Target, the DUF905 domain-containing protein from Enterobacteriaceae: MTAQKEKGKSLLPAGPFTRQQAEYVTAAYRNIFIEDDQGSHFRLALRDADGRILWRAWNFEPEAGTGLNAYIRDYGIQQGPLSLPRS

Starting nanobody (numbered sequentially along the chain, not by an antibody scheme): DVQLQESGGGSVQAGGSLTLSCTASGLDLRYTLLGWYRQAPGKERELIATILTDGTAIYKDSVQGRFIITRDNTGDNTKSTVTLQMNRLKPEDTAVYYCNTFDTKTKVQTWGQGTRVTVSS

Structure prediction before any mutation:
Amino acid sequence: MTAQKEKGKSLLPAGPFTRQQAEYVTAAYRNIFIEDDQGSHFRLALRDADGRILWRAWNFEPEAGTGLNAYIRDYGIQQGPLSLPRS
Amino acid sequence: DVQLQESGGGSVQAGGSLTLSCTASGLDLRYTLLGWYRQAPGKERELIATILTDGTAIYKDSVQGRFIITRDNTGDNTKSTVTLQMNRLKPEDTAVYYCNTFDTKTKVQTWGQGTRVTVSS
């Protein structure tokens, strides 16, 4: 969202992200999942309707959030308990 | 399955306080977000507070500093009592308040029946 009134906070920071941030995104988007969860290390994955991976990244990757934010913007399905209502 | 029971709603004058309670069972708290939402007449349901799996609380800006969400989980991670302490209530806080759980692993969401809060001026 570019115009004036965008509350344009990125969903994730540009680099590594926290579990709290990942949980927020998972709860805001129907097609985003926390996967391969080993505790301190885990992935966020975007999947299509057939369950195929569109994109994923580990929470510790130096540019994890940059890639994830781009794919979420283009393919994320904003539906979930933390999704923002739209009119 | 997940069972939710809300209580604590009612009427209060502006400036007053209320405490909402939600008992939840059938959970897997290792993966479950707990929260409170509200829906005012003619408006969409909105998140007002949530507790992440590590206990971190997140609040909508309009209630930050006035509302406090807490939880008390059982040691086996299957039950929780979720509380919303609402202070310095305003007429715009008038709404039906809903307890919510969201399992981040299964994507299953459960809603309570709702409890009405009315704040009169």

All structures and effects on binding described here were computed, and none was measured in an experiment.

## Mutant 1: N100→M

N100→M, in the nanobody's CDR3, gave a far better predicted binder than the starting design. The asparagine had made no consistent contact with the target, whereas methionine just reached the target's loop residue P81. A flexible, nonpolar side chain plausibly suits a proline ring better than an amide does. Still, so light a touch hardly explains the size of the gain, especially as the nanobody's framework Y37 lost its hydrogen bond to the P81 backbone. The mutation was kept.

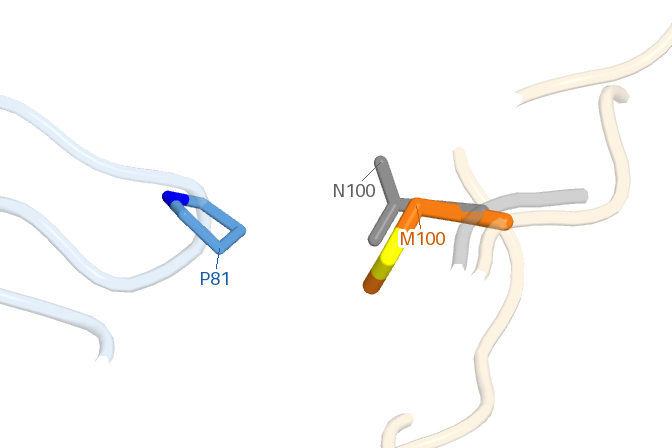
N100→M beside the target's P81, with the old side chain in gray, the new one in orange and target residues in blue. Throughout, dashed lines are the polar contacts of just the one model drawn; the discussion ignores those that don't recur across predictions.

## Mutant 2: T50→I

With T50→I added in CDR2, the modelled interface improved. Threonine had only grazed the target's L82, while isoleucine settled against both P81 and L82. It retains threonine's branched shape but trades the hydroxyl for more hydrocarbon, which probably made a better match for this nonpolar stretch of loop. The double mutant became the best design so far.

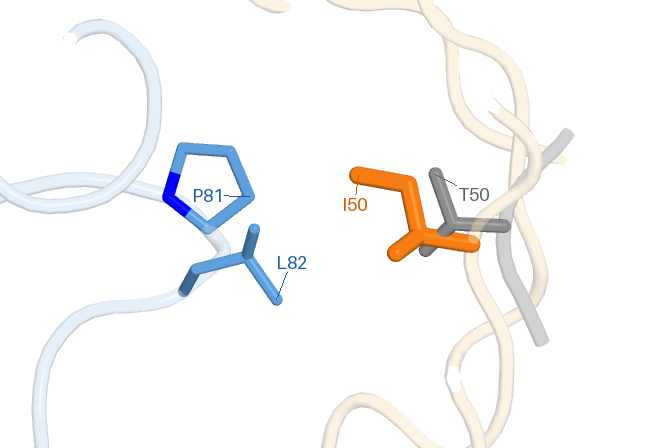
T50→I with the target's P81 and L82.

## Mutant 3: F102→N

F102→N, in CDR3, made a much poorer predicted binder than the best design so far. The phenylalanine had lain against T26 and A27 on the target's helix and P81 in its loop, bridging the two regions. With asparagine, the nanobody could not be placed reliably on the target. A small amide presumably could not replace the broad face of the ring, and F102 stayed.

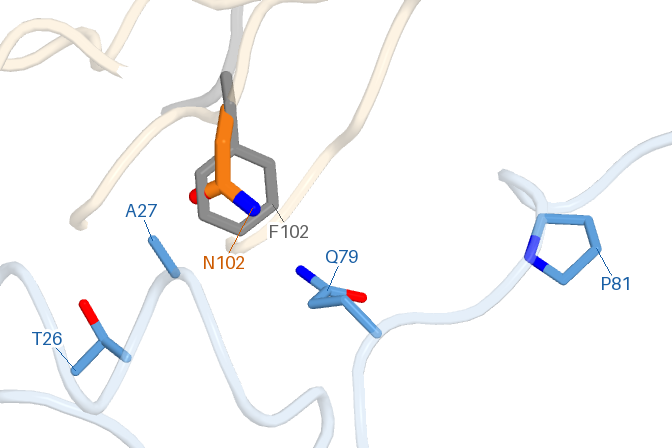
F102→N with the target's T26, A27, Q79 and P81.

## Mutant 4: T53→R + K107→A

The modelled interface deteriorated sharply with T53→R + K107→A, and no dependable binding arrangement emerged. In CDR2, T53 had sat against the target's E23 and hydrogen-bonded to it through both backbone and side chain. In CDR3, K107 had hydrogen-bonded to the target backbone at T26, Y29, R30 and I32 while resting against T26 and F33.

Alanine has neither lysine's reach nor its amino group. Arginine complements glutamate in charge, but may have been too long for such a close fit. Either mutation could have been responsible, and both were dropped.

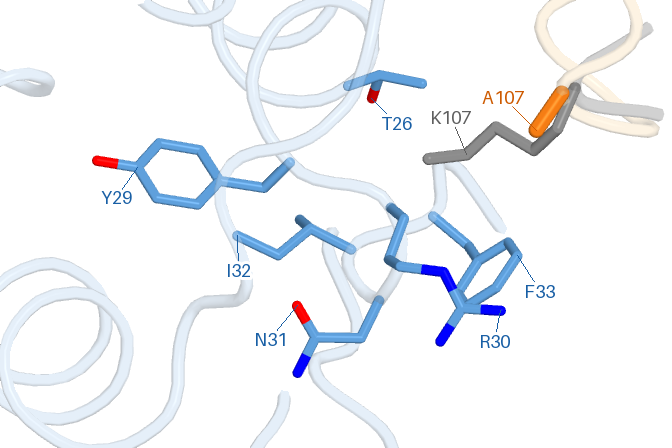
K107→A, with the mutant laid onto the earlier design's pose, near the target's T26, Y29, R30, N31, I32 and F33.

## Mutant 5: F102→M

F102→M was a far poorer predicted binder. Of the phenylalanine's partners on the target, methionine kept A27 but lost T26 and P81, and the nanobody shifted position. Its I50 came away from the target's L82, and its Q109 gave up contact with P81 while forming a hydrogen bond to Q79. This suggests that a greasy side chain was not enough at 102, and that the flat, rigid shape mattered too. The mutation was discarded.

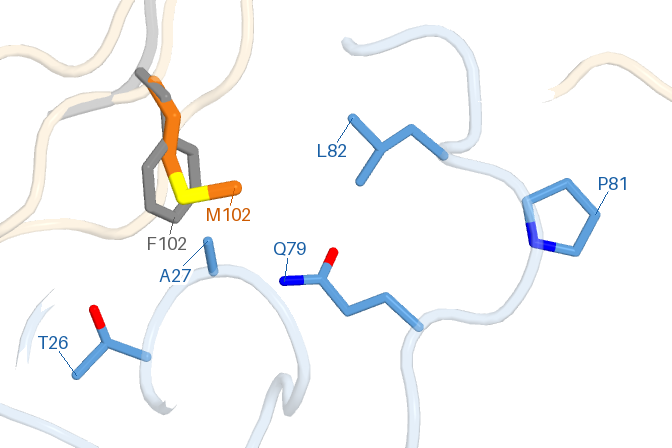
F102→M with the target's T26, A27, Q79, P81 and L82.

## Mutant 6: L33→S + T104→L

Combining L33→S in CDR1 with T104→L in CDR3 caused the modelled interface to deteriorate. Leucine at 33 had leaned on the target's E23, which the shorter serine only brushed. Leucine at 104 retained the threonine's contact with T26 and extended to E23.

Elsewhere, the nanobody's Y31 gained a hydrogen bond to the target's D37, and K107 gained contact with R30, but I50 lost its packing with L82 and D54 its packing with Q20. The lost packing may have outweighed the additions, though the two mutations cannot be judged separately. Neither was kept.

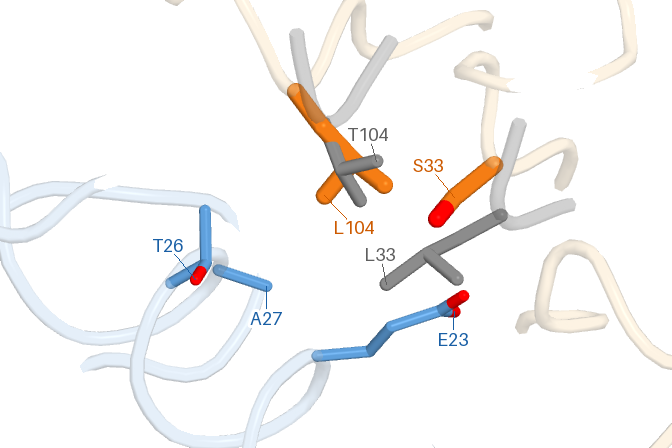
L33→S + T104→L with the target's E23, T26 and A27.

## Mutant 7: T53→S + F102→G

T53→S + F102→G yielded a much poorer predicted binder, with no trustworthy placement on the target. Serine retains a hydroxyl that could bond to the target's E23, although it lacks threonine's methyl. Glycine removes the entire ring that had spanned T26, A27 and P81. Given the earlier substitutions at 102, glycine was the likelier culprit, but serine was not tested alone. The pair was set aside.

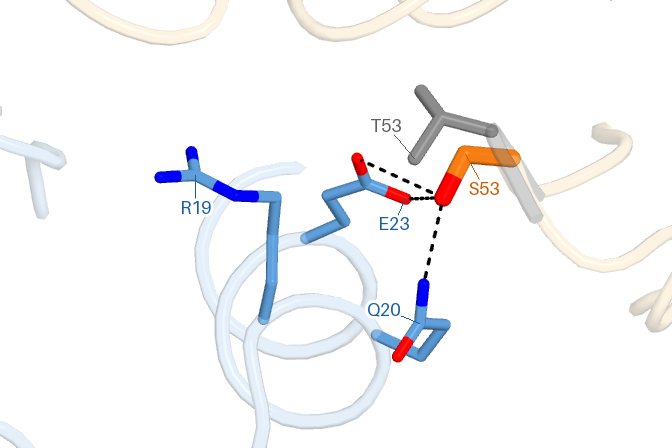
T53→S with the target's R19, Q20 and E23.

## Mutant 8: R30→K + K107→G

After R30→K + K107→G, the modelled interface deteriorated severely and the binding geometry became uncertain. The nanobody's own R30, in CDR1, had no steady partner on the target, and lysine preserves its charge. Glycine at 107, however, cannot supply the side-chain hydrogen bonds to the target backbone or the contacts with T26 and F33. That loss was the more plausible cause, although the pairing leaves it unproven. Both mutations were rejected.

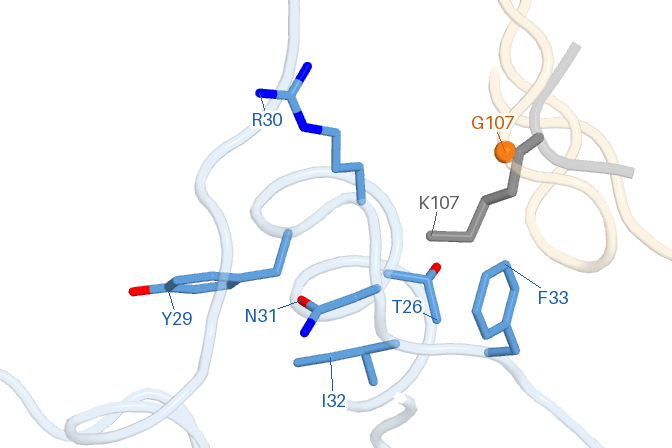
K107→G with the target's T26, Y29, R30, N31, I32 and F33.

## Mutant 9: L52→F + D54→M

L52→F + D54→M, both in CDR2, produced a better predicted binder. Leucine at 52 had contacted only the target's Q20, whereas phenylalanine reached Q20, E23, Y24 and L82, linking helix and loop. At 54, the aspartate's hydrogen bond and packing with Q20 gave way to methionine lying against R19, whose long side chain offers a hydrocarbon surface despite its charged tip.

The nanobody's T56 now hydrogen-bonded to Q20, while its I58 gained contact with the target's L82 and its K107 with R30. Broader packing probably drove the gain, but neither mutation can take the credit alone. Both were carried forward in the new best design so far.

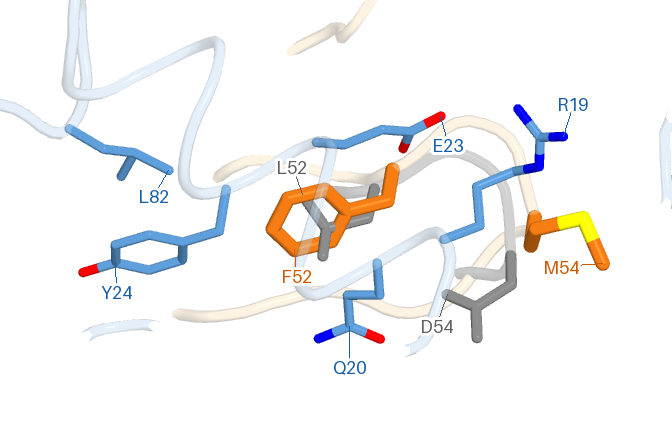
L52→F + D54→M with the target's R19, Q20, E23, Y24 and L82.

## Mutant 10: F102→Y

F102→Y left the modelled interface essentially unchanged. Tyrosine stayed against the target's A27 and P81, and exchanged packing with T26 for a hydrogen bond to that residue's backbone. The nanobody's Y31 also bonded to and rested against the target's D37, and I58 reached the target's M1, without any net benefit. Preserving the aromatic ring seems to have been what counted. With no clear gain, phenylalanine was retained.

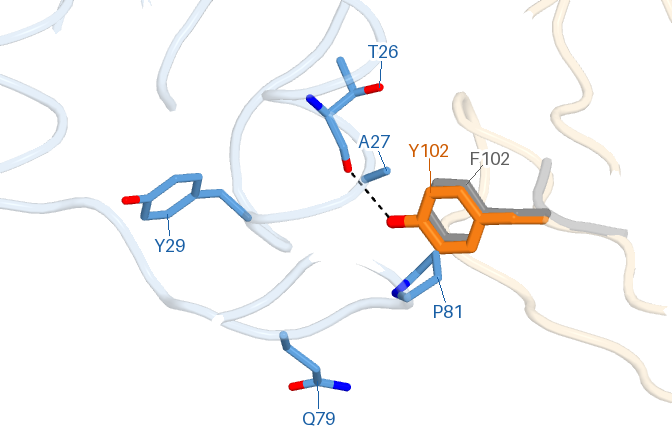
F102→Y with the target's T26, A27, Y29, Q79 and P81.

## Mutant 11: F102→V

The F102→V mutant was a poorer predicted binder. Valine reached the target's A27 but neither T26 nor P81, and the nanobody moved. Its L47 and I50 left P81, and F52 left L82. In exchange, L47 and I58 met the target's L84, and Y37 regained its bond to the P81 backbone.

Once again, a side chain without a ring apparently failed to bridge helix and loop. The new contacts may have softened the loss, which was milder than methionine's in the earlier design. Valine was not adopted.

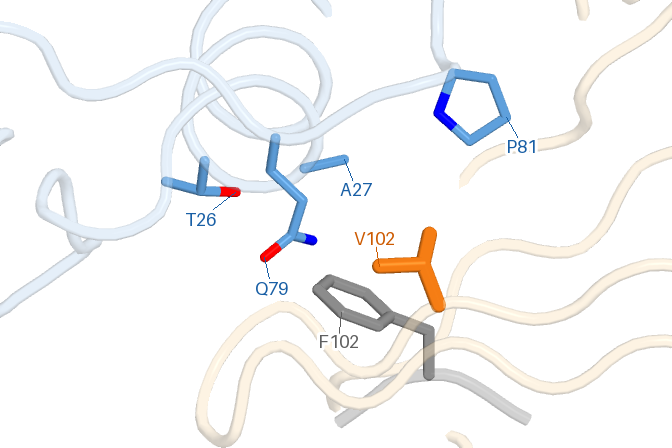
F102→V with the target's T26, A27, Q79 and P81.

## Mutant 12: L33→I + M54→F

Under L33→I + M54→F, the modelled interface deteriorated greatly. Yet isoleucine still contacted the target's E23, and phenylalanine still contacted R19. The only contact lost was between the nanobody's framework L47 and the target's P81. Branching nearer the backbone at 33 or a stiffer side chain at 54 might have strained the fit, but the contacts do not account for so large a drop. L33 and M54 remained.

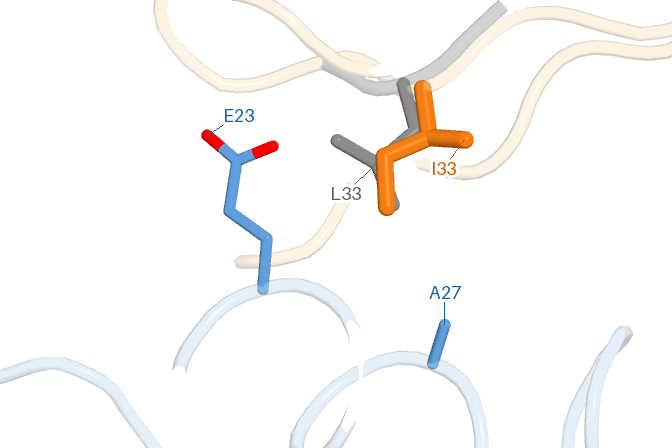
L33→I with the target's E23 and A27.

## Mutant 13: Y31→R

As a predicted binder, the CDR1 mutant Y31→R was about level with the best design so far. Tyrosine had only skimmed the target's D37. Arginine could in principle have formed a salt bridge there, but it made no lasting target contact. This position appeared to contribute little either way, and tyrosine was left in place.

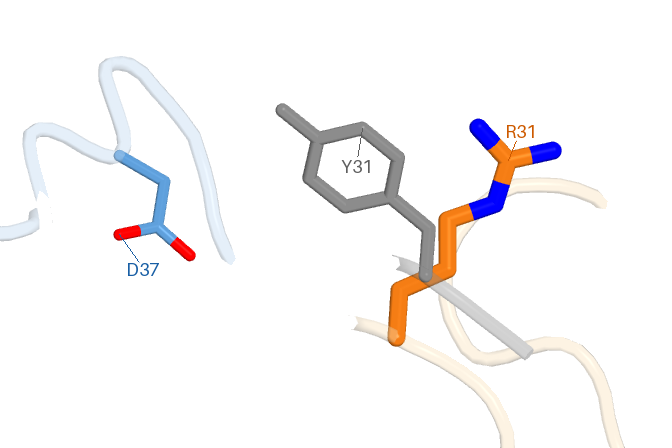
Y31→R with the target's D37.

## Mutant 14: T56→S

T56→S, in CDR2, made little difference to the modelled interface. Serine maintained the hydrogen bond to the target's Q20, and the nanobody's I58 picked up a contact with the target's M1. The hydroxyl shared by threonine and serine was probably the useful part, with the methyl dispensable. The design kept T56.

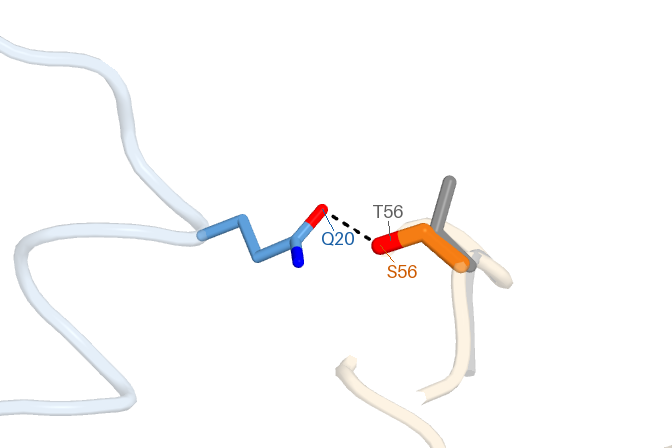
T56→S with the target's Q20.

## Mutant 15: F52→Y + F102→L

A far poorer predicted binder resulted from F52→Y + F102→L, and it had no convincing position on the target. Tyrosine added a hydroxyl to the ring that had nestled among the target's Q20, E23, Y24 and L82, where there may have been no room for it. Leucine removed the ring spanning T26, A27 and P81. The other nonaromatic substitutions at 102 suggest that leucine could have done the damage by itself, so tyrosine at 52 remains an open question. Neither went forward.

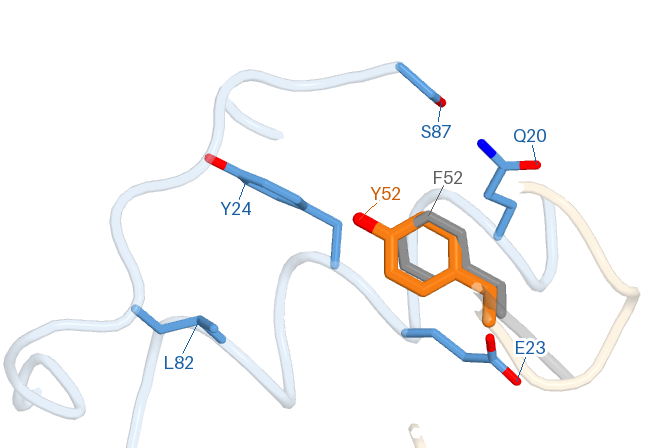
F52→Y with the target's Q20, E23, Y24, L82 and S87.

## Mutant 16: K107→L + Q109→V

With K107→L + Q109→V, both in CDR3, the modelled interface deteriorated markedly. Leucine retained contact with the target's R30 and F33 and added T26, but could not form the lysine's hydrogen bonds to the backbone of T26, Y29 and I32. Valine at 109 lay against P81, as glutamine had.

The nanobody also shifted, pulling L47 and I50 off the target's P81 and F52 off L82. New contacts from its Y31 to D37 and T104 to E23, plus a Y37 bond to the P81 backbone, did not compensate. Losing the lysine's amino group was the likeliest cause, though it was not isolated. Both mutations were dropped.

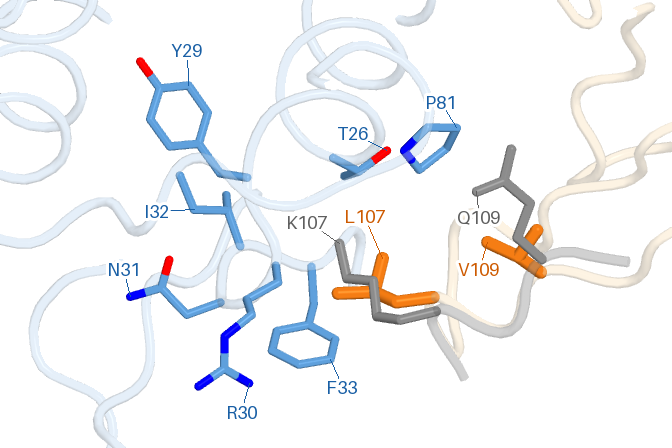
K107→L + Q109→V with the target's T26, Y29, R30, N31, I32, F33 and P81.

## The final design

The best design overall was mutant 9, carrying T50→I + L52→F + D54→M + N100→M. It was a far better predicted binder than the starting nanobody, and its interface was modelled with confidence.

Final sequence: DVQLQESGGGSVQAGGSLTLSCTASGLDLRYTLLGWYRQAPGKERELIAIIFTMGTAIYKDSVQGRFIITRDNTGDNTKSTVTLQMNRLKPEDTAVYYCMTFDTKTKVQTWGQGTRVTVSS

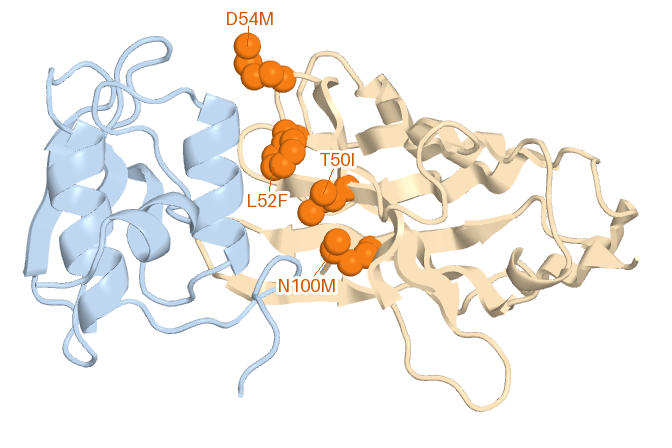
The whole final complex, with the target in pale blue, the nanobody in pale orange and the side chains that differ from the start as orange spheres.

## What this target wants from a binder

The predictions favored a binder that joins the target's helical face, from R19 to A27, to its P81–L82 loop. The clearest requirement was an aromatic ring at nanobody position 102, where phenylalanine and tyrosine performed alike. F52 formed a similar bridge and improved the design together with M54, which lay along the target's R19. Near the loop, the predictions preferred nonpolar I50 and M100 to the original polar residues, with L47, I58 and Q109 adding further packing.

The favored polar contacts came from K107 to the target backbone at T26, Y29 and I32, from T53 to E23, and from a small hydroxyl side chain at 56 to Q20. L33 also rested against E23. Every mutant that replaced L33, T53 or K107 fared worse, but each carried a second mutation, so the case for keeping them is less direct.

The predictions argued against nonaromatic residues at 102, against removing the amino group at 107, and against changes that drew the nanobody away from P81 and L82. Extra contacts at the edge of the site, with the target's D37 or M1, brought no evident gain in predicted binding.